Q: The target is a DUF6841 domain-containing protein: MRDVTAEIQDLFDRYLSAWNARDFHAVADCYAEPSLFILPHATVPIADKDALVALLGTIFDGLDAEGFSHTEIGALTARACGENLAVVDATDVRRLRKDGSVLEIIDGHYIARQVVGIWCFTVATACAPGWKGQRDEQV

The starting antibody Fv, numbered sequentially along each chain, is: VH: QVQLQQSGAELVRPGTSVKISCKASGYTFTLSIMGWVKQRPGHGLEWIGDINLISGKINYNEKFKGKATLTADTSSSTAYMQLSSLTSEDSAVYFCATRINRGTYWGQGTTLTVSS VL: DIQMTQSSSSFSVSLGDRTTITCKASEDIDKYLAWFQQKPGNAPRLLISGASTLFTGVPSRFSGSGSGKDYTLSITSLQTEDVATYYCQQKYGGPRTFGGGTKLEIK

In silico complex, binder last:
């Protein structure tokens, strides 16, 4: 069983740093072309980095209107899915306001792909915490 | 080409309601934020509120809570603003304005006249 | 709400002159500021975002600067089509408040 958490941690650190710096080109560099964003209200195919940069600009316009400052993460885990894929879970993801209050808490789930030893995200989602059925002990 | 086409001018009586439409084309409506702005002669621009079609959140300027109701129909790429309990203070030009790709694009405006 | 103040409501300028329009925020808005131009009978038009980034298709004689609470729109070599009212708008937080507008007129 191959634990790829250390390899994915480097990818996620670059991603989170770029996200918090609002460096949308650097965020886009963490994603493959094409990639897919699955948001609560839309499924968004992303053809290339320019399309992702444009989407990020609109996402951050909305976040900034709510006082968004930066994102912090509670935990990151990743599991290999064959040689070149990984399932990545970022839990207790906190979006904080400039005044220090919590804007929202979410979980992020990703599919990462390795090409020539370089990991990039290809699918990104965001959802309410505990999505893995943690609310329901038997379903 | 981004285009916002608003519904036509309205002449209405006090105490009634009106619904102004803003039909979007030339971009992906559901990946945008639609805002609404009031302009009276000599009073500049006032932000009424916006509907974030990515997150589903609606934010109102406190001054317009209870006055304005923002909705959208994604199947027709159309945003709506309903103004209720109309008074002469509501007579103005109303604009929709979409925020996409770091830009802001405006509709042509809808003139509302509230007259007894 | 963050208040945006444009201290001059209007002023007259000569063609070809350099003109500056100021905008002051009630709190630090960290360059989250846009400038709009509005000609009579028309919708506003975006000129500058992020305090200094010129929007596509806007002439290079327009520029923006500032930080913290204090921001400036500059127009060099004023032309007849620049006669308009100019509004600032903060994008830092809360309702997207506008300044009161500054009307430019030709002497």
């Amino acid at each position: 069983m191959r634990d790829v958490t250390a390899e994915i941690q480097d990818l996620f650190d670059r991603y989170l740093s770029a996200w918090n710096a609002r460096d949308f080109h650097a965020v886009a560099d963490c994603y493959a072309e094409p990639s897919l964003f699955i948001l609560p209200h839309a499924t968004v195919p992303i053809a290339d980095k320019d399309a992702l940069v444009a989407l990020l600009g609109t996402i951050f316009d909305g976040l900034d209107a709510e006082g968004f400052s930066h994102t912090e993460i509670g935990a990151l885990t990743a599991r290999a899915c064959g040689e070149n894929l990984a399932v990545v879970d970022a839990t207790d993801v906190r979006r904080l306001r400039k005044d220090g209050s919590v804007l929202e808490i979410i979980d992020g789930h990703y599919i990462a792909r390795q090409v020539v030893g370089i990991w990039c995200f290809t699918v990104a989602t965001a959802c309410a915490p505990g999505w893995k059925g943690q609310r329901d002990e038997q379903v | 080409q981004v285009q916002l086409q608003q519904s036509g001018a309205e002449l209405v009586r006090p105490g009634t309601s009106v619904k102004i439409s803003c039909k979007a084309s030339g971009y992906t409506f559901t990946l945008s934020i639609m805002g609404w702005v009031k302009q009276r002669p000599g009073h500049g621009l006032e932000w009424i509120g916006d509907i974030n079609l990515i997150s589903g959140k609606i934010n109102y300027n406190e001054k317009f809570k209870g006055k304005a109701t923002l909705t959208a129909d994604t199947s027709s790429s159309t945003a709506y603003m309903q103004l209720s309990s109309l008074t002469s203070e509501d007579s103005a030009v109303y604009f929709c304005a979409t925020r996409i790709n770091r830009g802001t694009y405006w509709g042509q405006g809808t003139t509302l006249t509230v007259s007894s | 709400d963050i208040q945006m103040t444009q201290s001059s409501s209007s002023f007259s300028v000569s063609l070809g002159d350099r003109t500056t329009i100021t905008c002051k925020a009630s709190e630090d808005i960290d360059k989250y500021l846009a400038w709009f131009q509005q000609k009579p009978g028309n919708a506003p038009r975006l000129l500058i975002s992020g305090a200094s980034t010129l929007f596509t298709g806007v002439p290079s004689r327009f520029s923006g600067s500032g930080s913290g609470k204090d921001y400036t729109l500059s127009i060099t070599s004023l032309q007849t089509e620049d006669v308009a009212t100019y509004y600032c708008q903060q994008k830092y937080g809360g309702p997207r408040t506008f300044g009161g507008g500054t009307k430019l007129e030709i002497k």

A: All structures here are modeled, so every effect on binding is a prediction, not a measurement.

Q: VL R96 rests against the target's A65. What is the call on VL R96G: keep, cut, or indifferent?

A: Keep; predicted binding improves, and this becomes the baseline. Glycine makes no stable target contact, so the gain may come from removing a bulky, charged side chain or letting the loop settle differently.

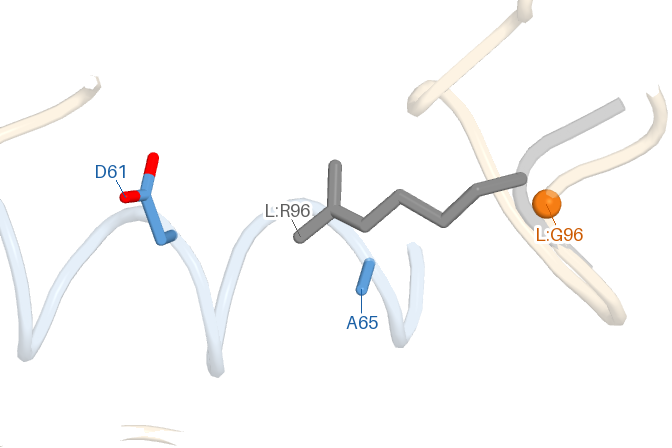
VL R96G beside target D61 and A65, with the old side chain gray, the new one orange and target residues blue. Throughout, dashed lines are the polar contacts of just the one model drawn; a bond that most other predictions lack is treated as absent in the text.

Q: VH G56 grazes target H41, while VL Y32 hydrogen-bonds to target R22 and lies against D64. Is the effect of VH G56S/VL Y32I positive, negative, or null?

A: Positive for predicted affinity, and both substitutions join the baseline. Serine sits against H41, and isoleucine keeps D64 but loses R22. Elsewhere, VL D28 gains a salt bridge to target K98, VL K91 a backbone hydrogen bond to target A65, and VL Y92 contact with target G67. The smaller isoleucine may let VL sit closer, but neither substitution can be credited alone.

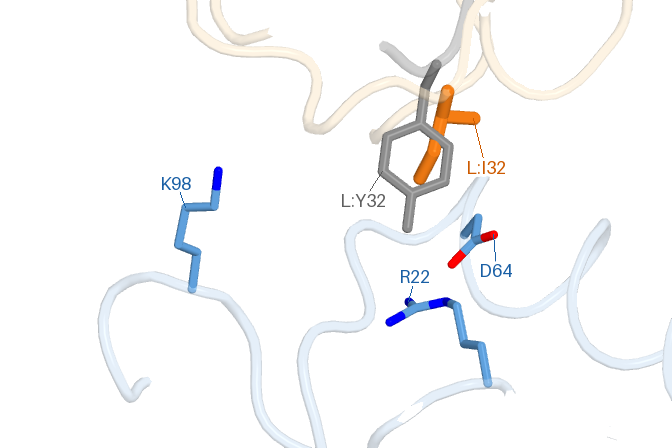
VL Y32I with target R22, D64 and K98.

Q: VH R99 forms a salt bridge with target D61, and VL G93 bonds backbone to backbone with target D64 and A65. Does VH R99K/VL G93K gain affinity?

A: No, predicted affinity falls sharply, and no reliable binding pose emerges. Lysine keeps arginine's charge but not its hydrogen-bonding geometry, while a side chain replacing glycine may crowd the target helix. Either could be responsible.

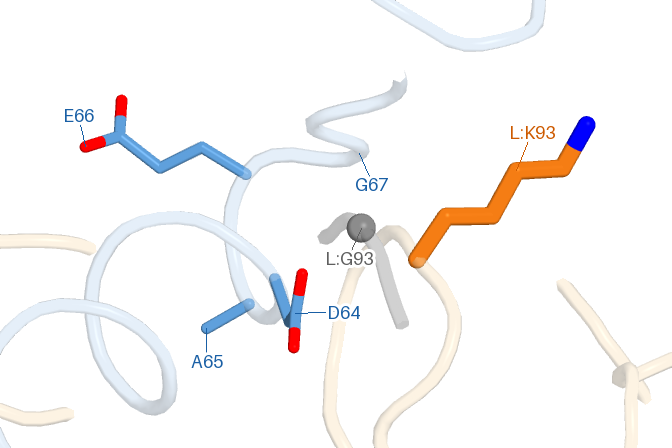
VL G93K with target D64, A65, E66 and G67.

Q: VH L31 lies against target V44 and L55, and VH S56 against target H41. Is VH L31F/S56N worse at binding than the baseline?

A: Yes, it is predicted to be worse. Both new residues keep the same partners, and VL D30 gains a salt bridge to target K98, so the contacts do not explain the decline.

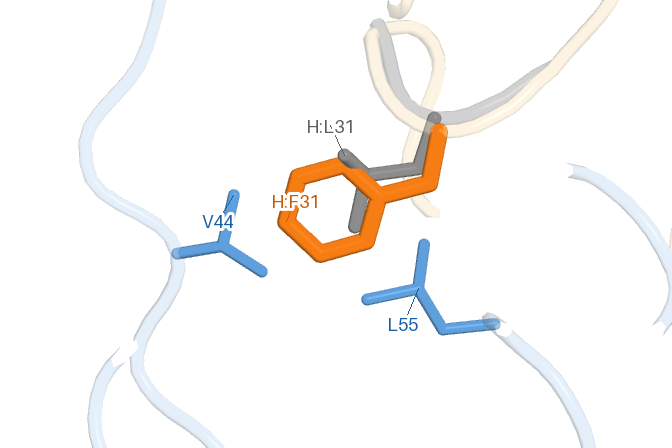
VH L31F with target V44 and L55.

Q: VH S55 only brushes target H41. How should VH S55I rank against the baseline?

A: Far below it in modeled binding. Isoleucine meets target E66, L103 and E104, and the pose shifts. VH T30 gains target H41, VH L31 trades target V44 for A42, and VH I33 loses target T58 and D61. Accommodating the larger hydrophobic side chain seems to pull VH out of position on the helix.

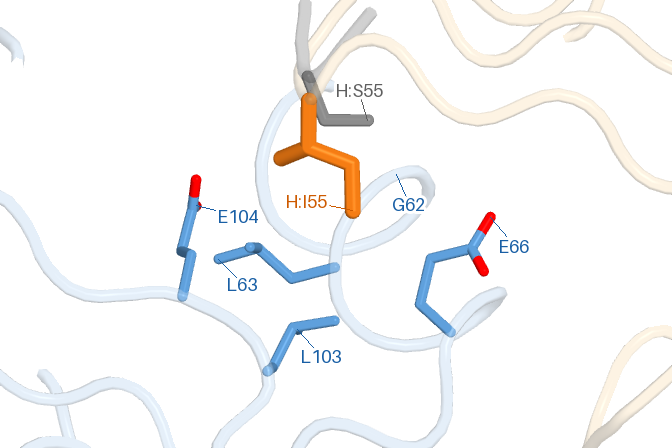
VH S55I with target E66, L103 and E104, the old binder overlaid on the new pose.

Q: VH N52 skims target G62, VH I54 nestles against target T58 and I59, and VL I32 meets target D64. Keep or cut VH N52G/VH I54T/VL I32F, or does it matter?

A: Cut; predicted binding is much worse, with no dependable pose. Threonine may weaken the hydrophobic contact, glycine may loosen the loop, and phenylalanine may crowd D64, but their effects cannot be separated.

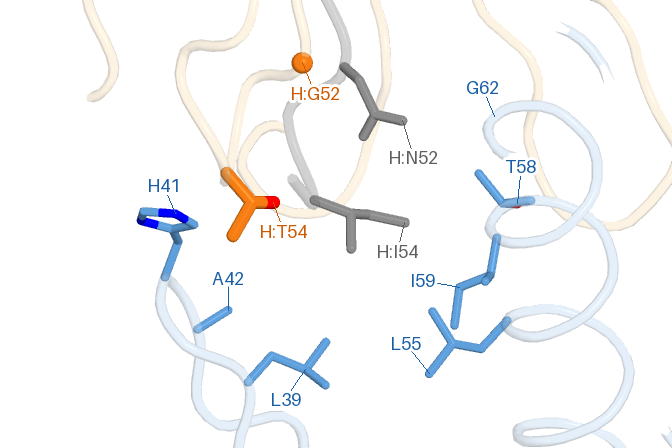
VH I54T/N52G with target T58, I59 and G62, the variant overlaid on the earlier design's pose.

Q: VH K57 pairs with target E66 and E104, and VL G93 bonds to the target backbone at D64 and A65. Is VH K57N/VL G93A positive, negative, or null for affinity?

A: Strongly negative in the prediction, and the binder's placement becomes uncertain. Neutral asparagine cannot replace salt bridges to the glutamates, and even alanine's methyl group may be too much where the backbones meet.

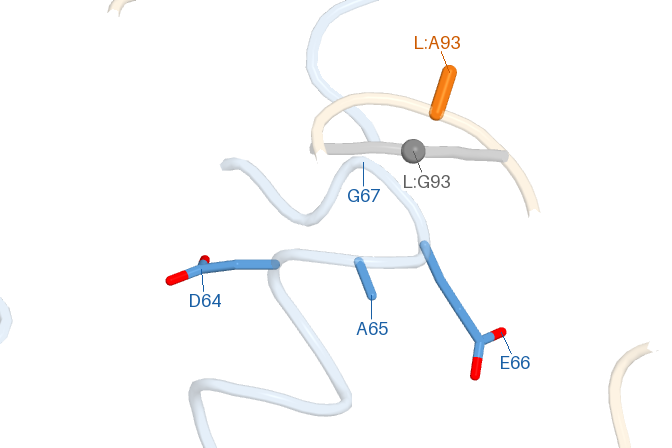
VL G93A with target D64, A65, E66 and G67.

Q: VH L31 touches target V44 and L55. VH R102 lies against target F24 and G57, its backbone bonding to D61. Does VH L31V/R102Y raise affinity?

A: No, computed affinity drops steeply. Valine keeps leucine's partners, while tyrosine spreads over target G57, F60, D61 and D64 and adds hydrogen bonds. However, VL K91 and VL G93 lose their backbone bonds to target A65 and D64, respectively, and the salt bridge to target K98 passes from VL D28 to VL D30. The ring may win local contacts at the expense of VL's fit, though the shorter valine could also contribute.

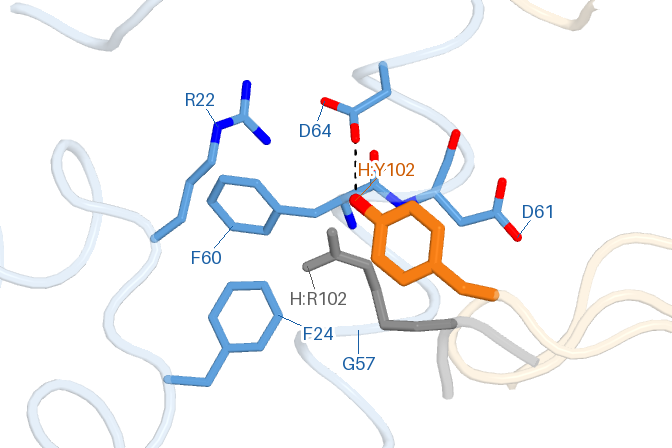
VH R102Y with target F24, G57, F60, D61 and D64.

Q: VL I32 rests on target D64, and VL G94 shares a backbone hydrogen bond with target A65. Does VL I32N/G94F bind worse than the baseline?

A: Yes, modeled binding is worse. Asparagine only grazes target K98, and phenylalanine only grazes A65. VL D28 loses its salt bridge and VL K91 its backbone bond, while VH R102 leaves target F24 and pairs with D64. Either the polar substitution or the added bulk could be unseating VL.

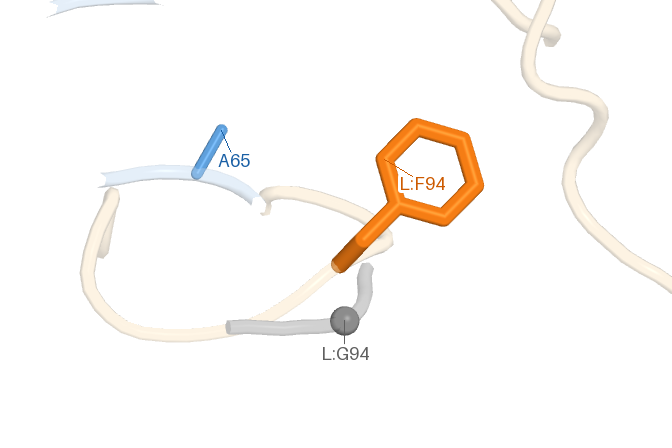
VL G94F with target A65.

Q: VH I54 contacts target T58 and I59, and VH S56 contacts target H41. Where does VH I54K/S56Y rank?

A: Far below the baseline in predicted binding, without a trustworthy pose. Lysine brings charge to a largely nonpolar contact, and tyrosine may be too large beside H41; either is a plausible cause.

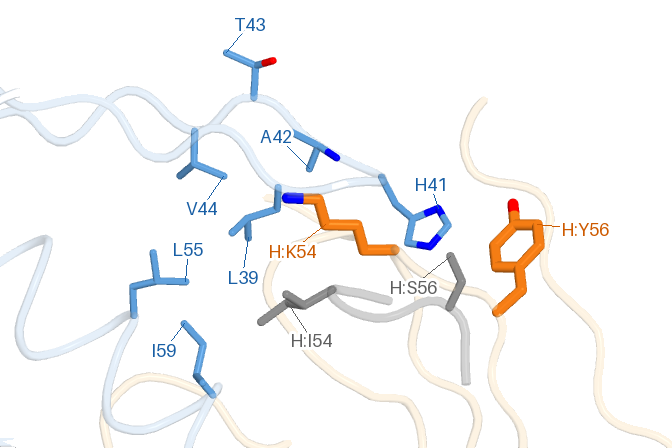
VH I54K/S56Y with target L39, H41, L55 and I59, the variant overlaid on the earlier design's pose.

Q: VL D30 lies against target K98. What is the call on VL D30W: keep, cut, or indifferent?

A: Indifferent; predicted binding is about flat, so the baseline stays. Tryptophan also lies against K98, while the VL D28 salt bridge and the VL G93 backbone bonds disappear. An aromatic ring can suit both lysine's hydrocarbon chain and its charge, perhaps offsetting those losses.

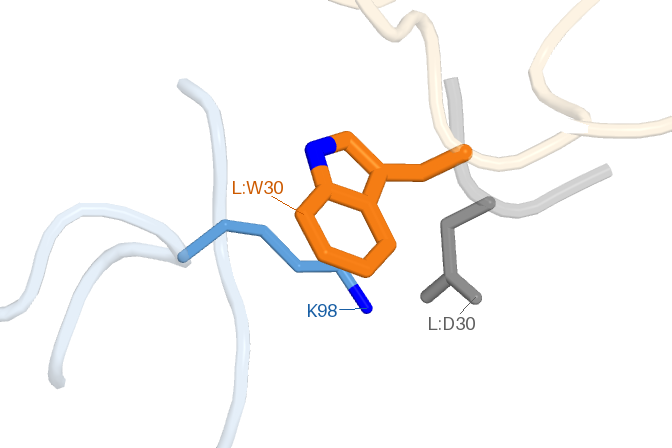
VL D30W with target K98.

Q: VH I54 touches target T58 and I59, VL D28 pairs with target K98, and VL G94 bonds to target A65. Is the effect of VH I54G/VL D28Y/VL G94F positive, negative, or null?

A: Negative by a wide margin in the prediction, with no convincing pose. The design removes a hydrophobic side chain, removes a charge partner and adds bulk at a backbone contact, and any of these could matter.

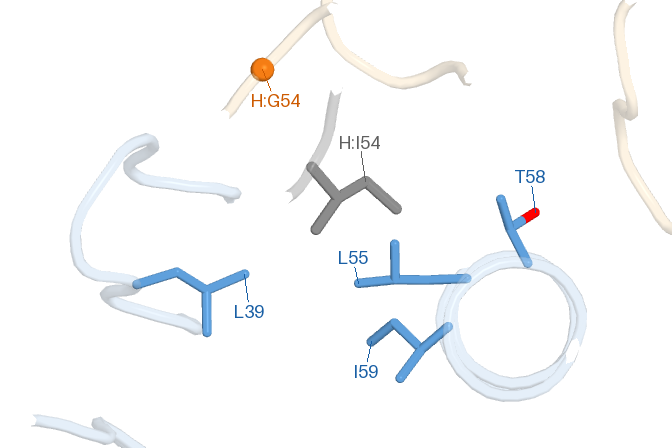
VH I54G with target L39, L55, T58 and I59, the variant overlaid on the earlier design's pose.

Q: VH S55 lightly touches target H41, and VL G93 bonds to target D64 and A65. Is VH S55N/VL G93L a gain in affinity?

A: No, it is a large predicted loss. Asparagine finds no lasting contact, and leucine merely brushes target A65 and G67. VL D28 loses its salt bridge, VL K91 its backbone bond and VL Y92 its contact with G67. Losses clustered in VL suggest that leucine pushes its loop away, although the VH substitution may share the blame.

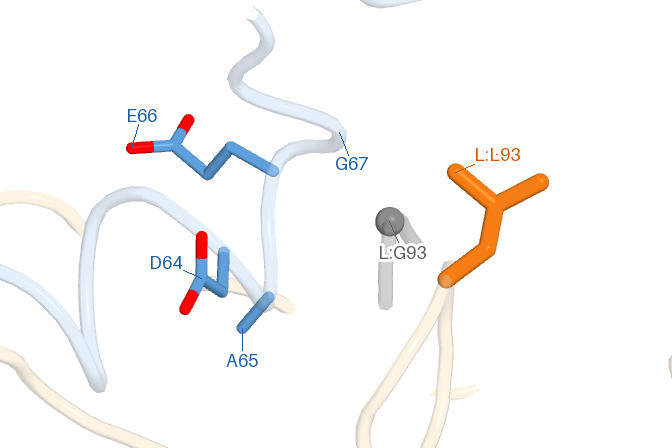
VL G93L with target D64, A65, E66 and G67.

Q: VH S55 and VH I100 make only glancing contact with target H41 and T58, respectively. Is VH S55N/I100S worse than the baseline?

A: Yes, it is expected to bind far worse, and its pose is unresolved. Such light contacts do not explain so large a change. The isoleucine may support the shape of CDR-H3, or asparagine may fit poorly in CDR-H2.

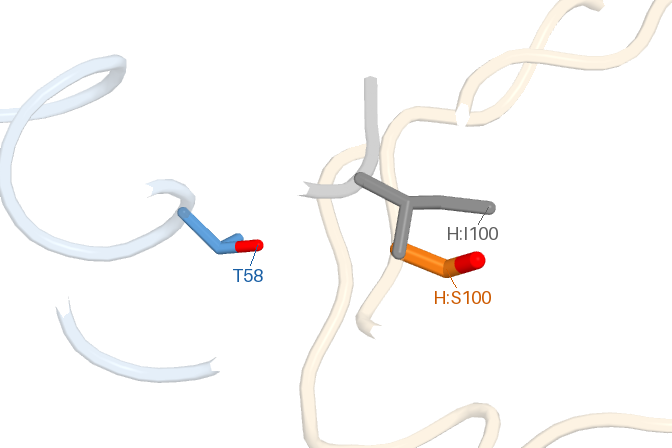
VH I100S with target T58.

Q: VH L31 meets target V44 and L55, VH I100 skims target T58, and VL Y92 covers target G67. How does VH L31M/VH I100L/VL Y92F rank?

A: Far below the baseline in computed binding, with no reliable placement. All three substitutions are conservative, so exact side-chain shape may matter, but there are no dependable contacts to show where.

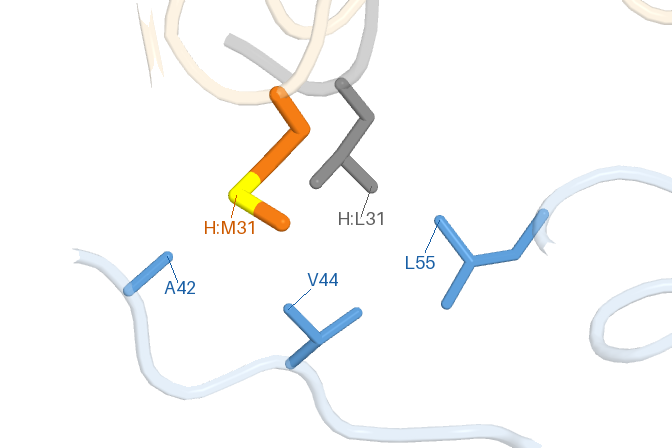
VH L31M with target A42, V44 and L55, the variant overlaid on the earlier design's pose.

Q: VH I33 touches target T58 and D61, VH I54 target T58 and I59, and VL Y92 target G67. Keep, cut, or indifferent on VH I33F/VH I54Y/VL Y92N?

A: Cut; predicted binding worsens greatly, and no pose is well supported. Two aromatic rings may overfill the space around T58, while asparagine gives up the flat surface over G67.

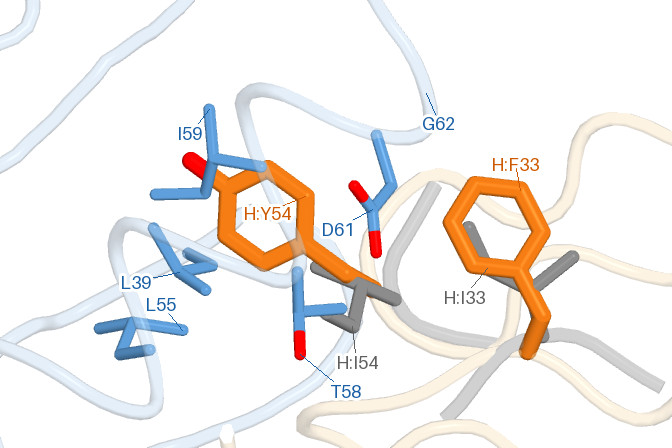
VH I54Y/I33F with target T58, I59 and D61.

Q: VL D30 touches target K98, VL K91 bonds backbone to backbone with target A65, and VL Y92 rests on target G67. Is VL D30W/K91M/Y92F positive, negative, or null?

A: Positive for predicted affinity, making it the new baseline. Tryptophan and phenylalanine both meet K98, phenylalanine keeps G67, and methionine only brushes target D64 and A65. VL D28 loses its salt bridge. VH R102 leaves target F24 and pairs with D64, though it nears the like-charged target R22. Aromatic contact around K98 may help, but VL D30W alone is about neutral, so the gain seems to need at least one of its companions.

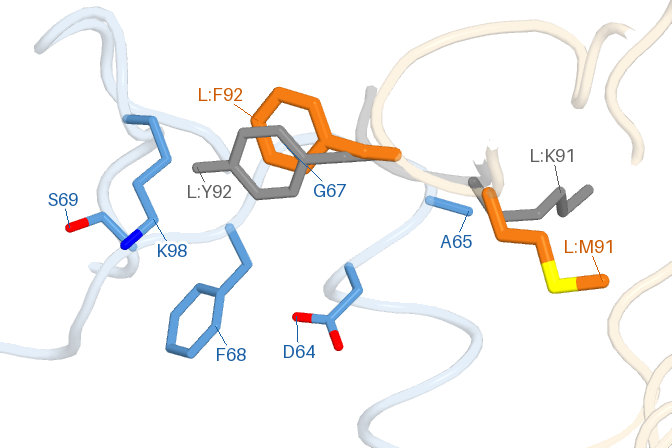
VL Y92F/K91M with target D64, A65, G67 and K98.

Q: Which design is best overall?

A: The one carrying VH G56S and VL D30W/Y32I/K91M/Y92F/R96G. It has a confidently modeled interface and is predicted to bind far better than the start: VH: QVQLQQSGAELVRPGTSVKISCKASGYTFTLSIMGWVKQRPGHGLEWIGDINLISSKINYNEKFKGKATLTADTSSSTAYMQLSSLTSEDSAVYFCATRINRGTYWGQGTTLTVSS VL: DIQMTQSSSSFSVSLGDRTTITCKASEDIWKILAWFQQKPGNAPRLLISGASTLFTGVPSRFSGSGSGKDYTLSITSLQTEDVATYYCQQMFGGPGTFGGGTKLEIK

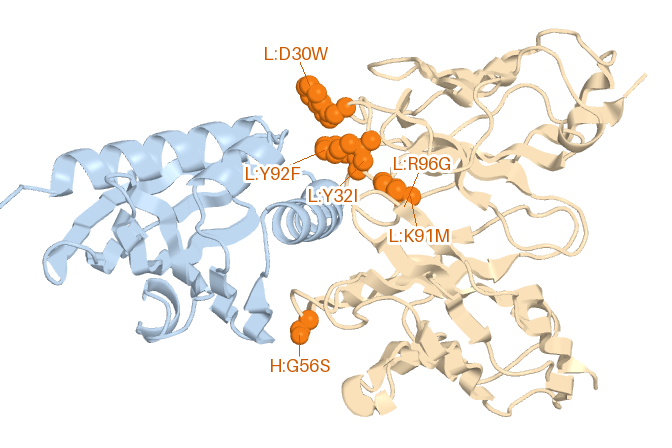
The whole final complex, with the target pale blue, the binder pale orange and side chains that differ from the start as orange spheres.

Q: What does this target want from a binder?

A: The predictions favor a close fit along the target's helical stretch from A54 to E66. Medium-sized aliphatic side chains supply the hydrophobic contacts: VH L31 on target V44 and L55, VH I33 and VH I54 around target T58, and VL I32 beside target D64. Positive charges meet the acidic residues, with VH R99 and VH R102 at target D61, VH R102 also at D64, and VH K57 at target E66 and E104. VH N101 adds a backbone hydrogen bond to T58.

They also favor small residues at close approaches: serines at VH 55 and 56 near target H41, and glycines at VL 93 and 94, where the backbones bond. Glycine at VL 96 is the only gain traced to a single substitution. Aromatic rings at VL 30 and 92 suit target K98 in the company of VL M91.

The predictions argue against isoleucine at VH 55. Less certainly, because the substitutions come in groups, they argue against adding side chains at VL 93 or 94, replacing VH L31, I54 or I100, or disturbing the VH salt bridges. New local contacts appear to be worth little when they unseat the rest of the interface.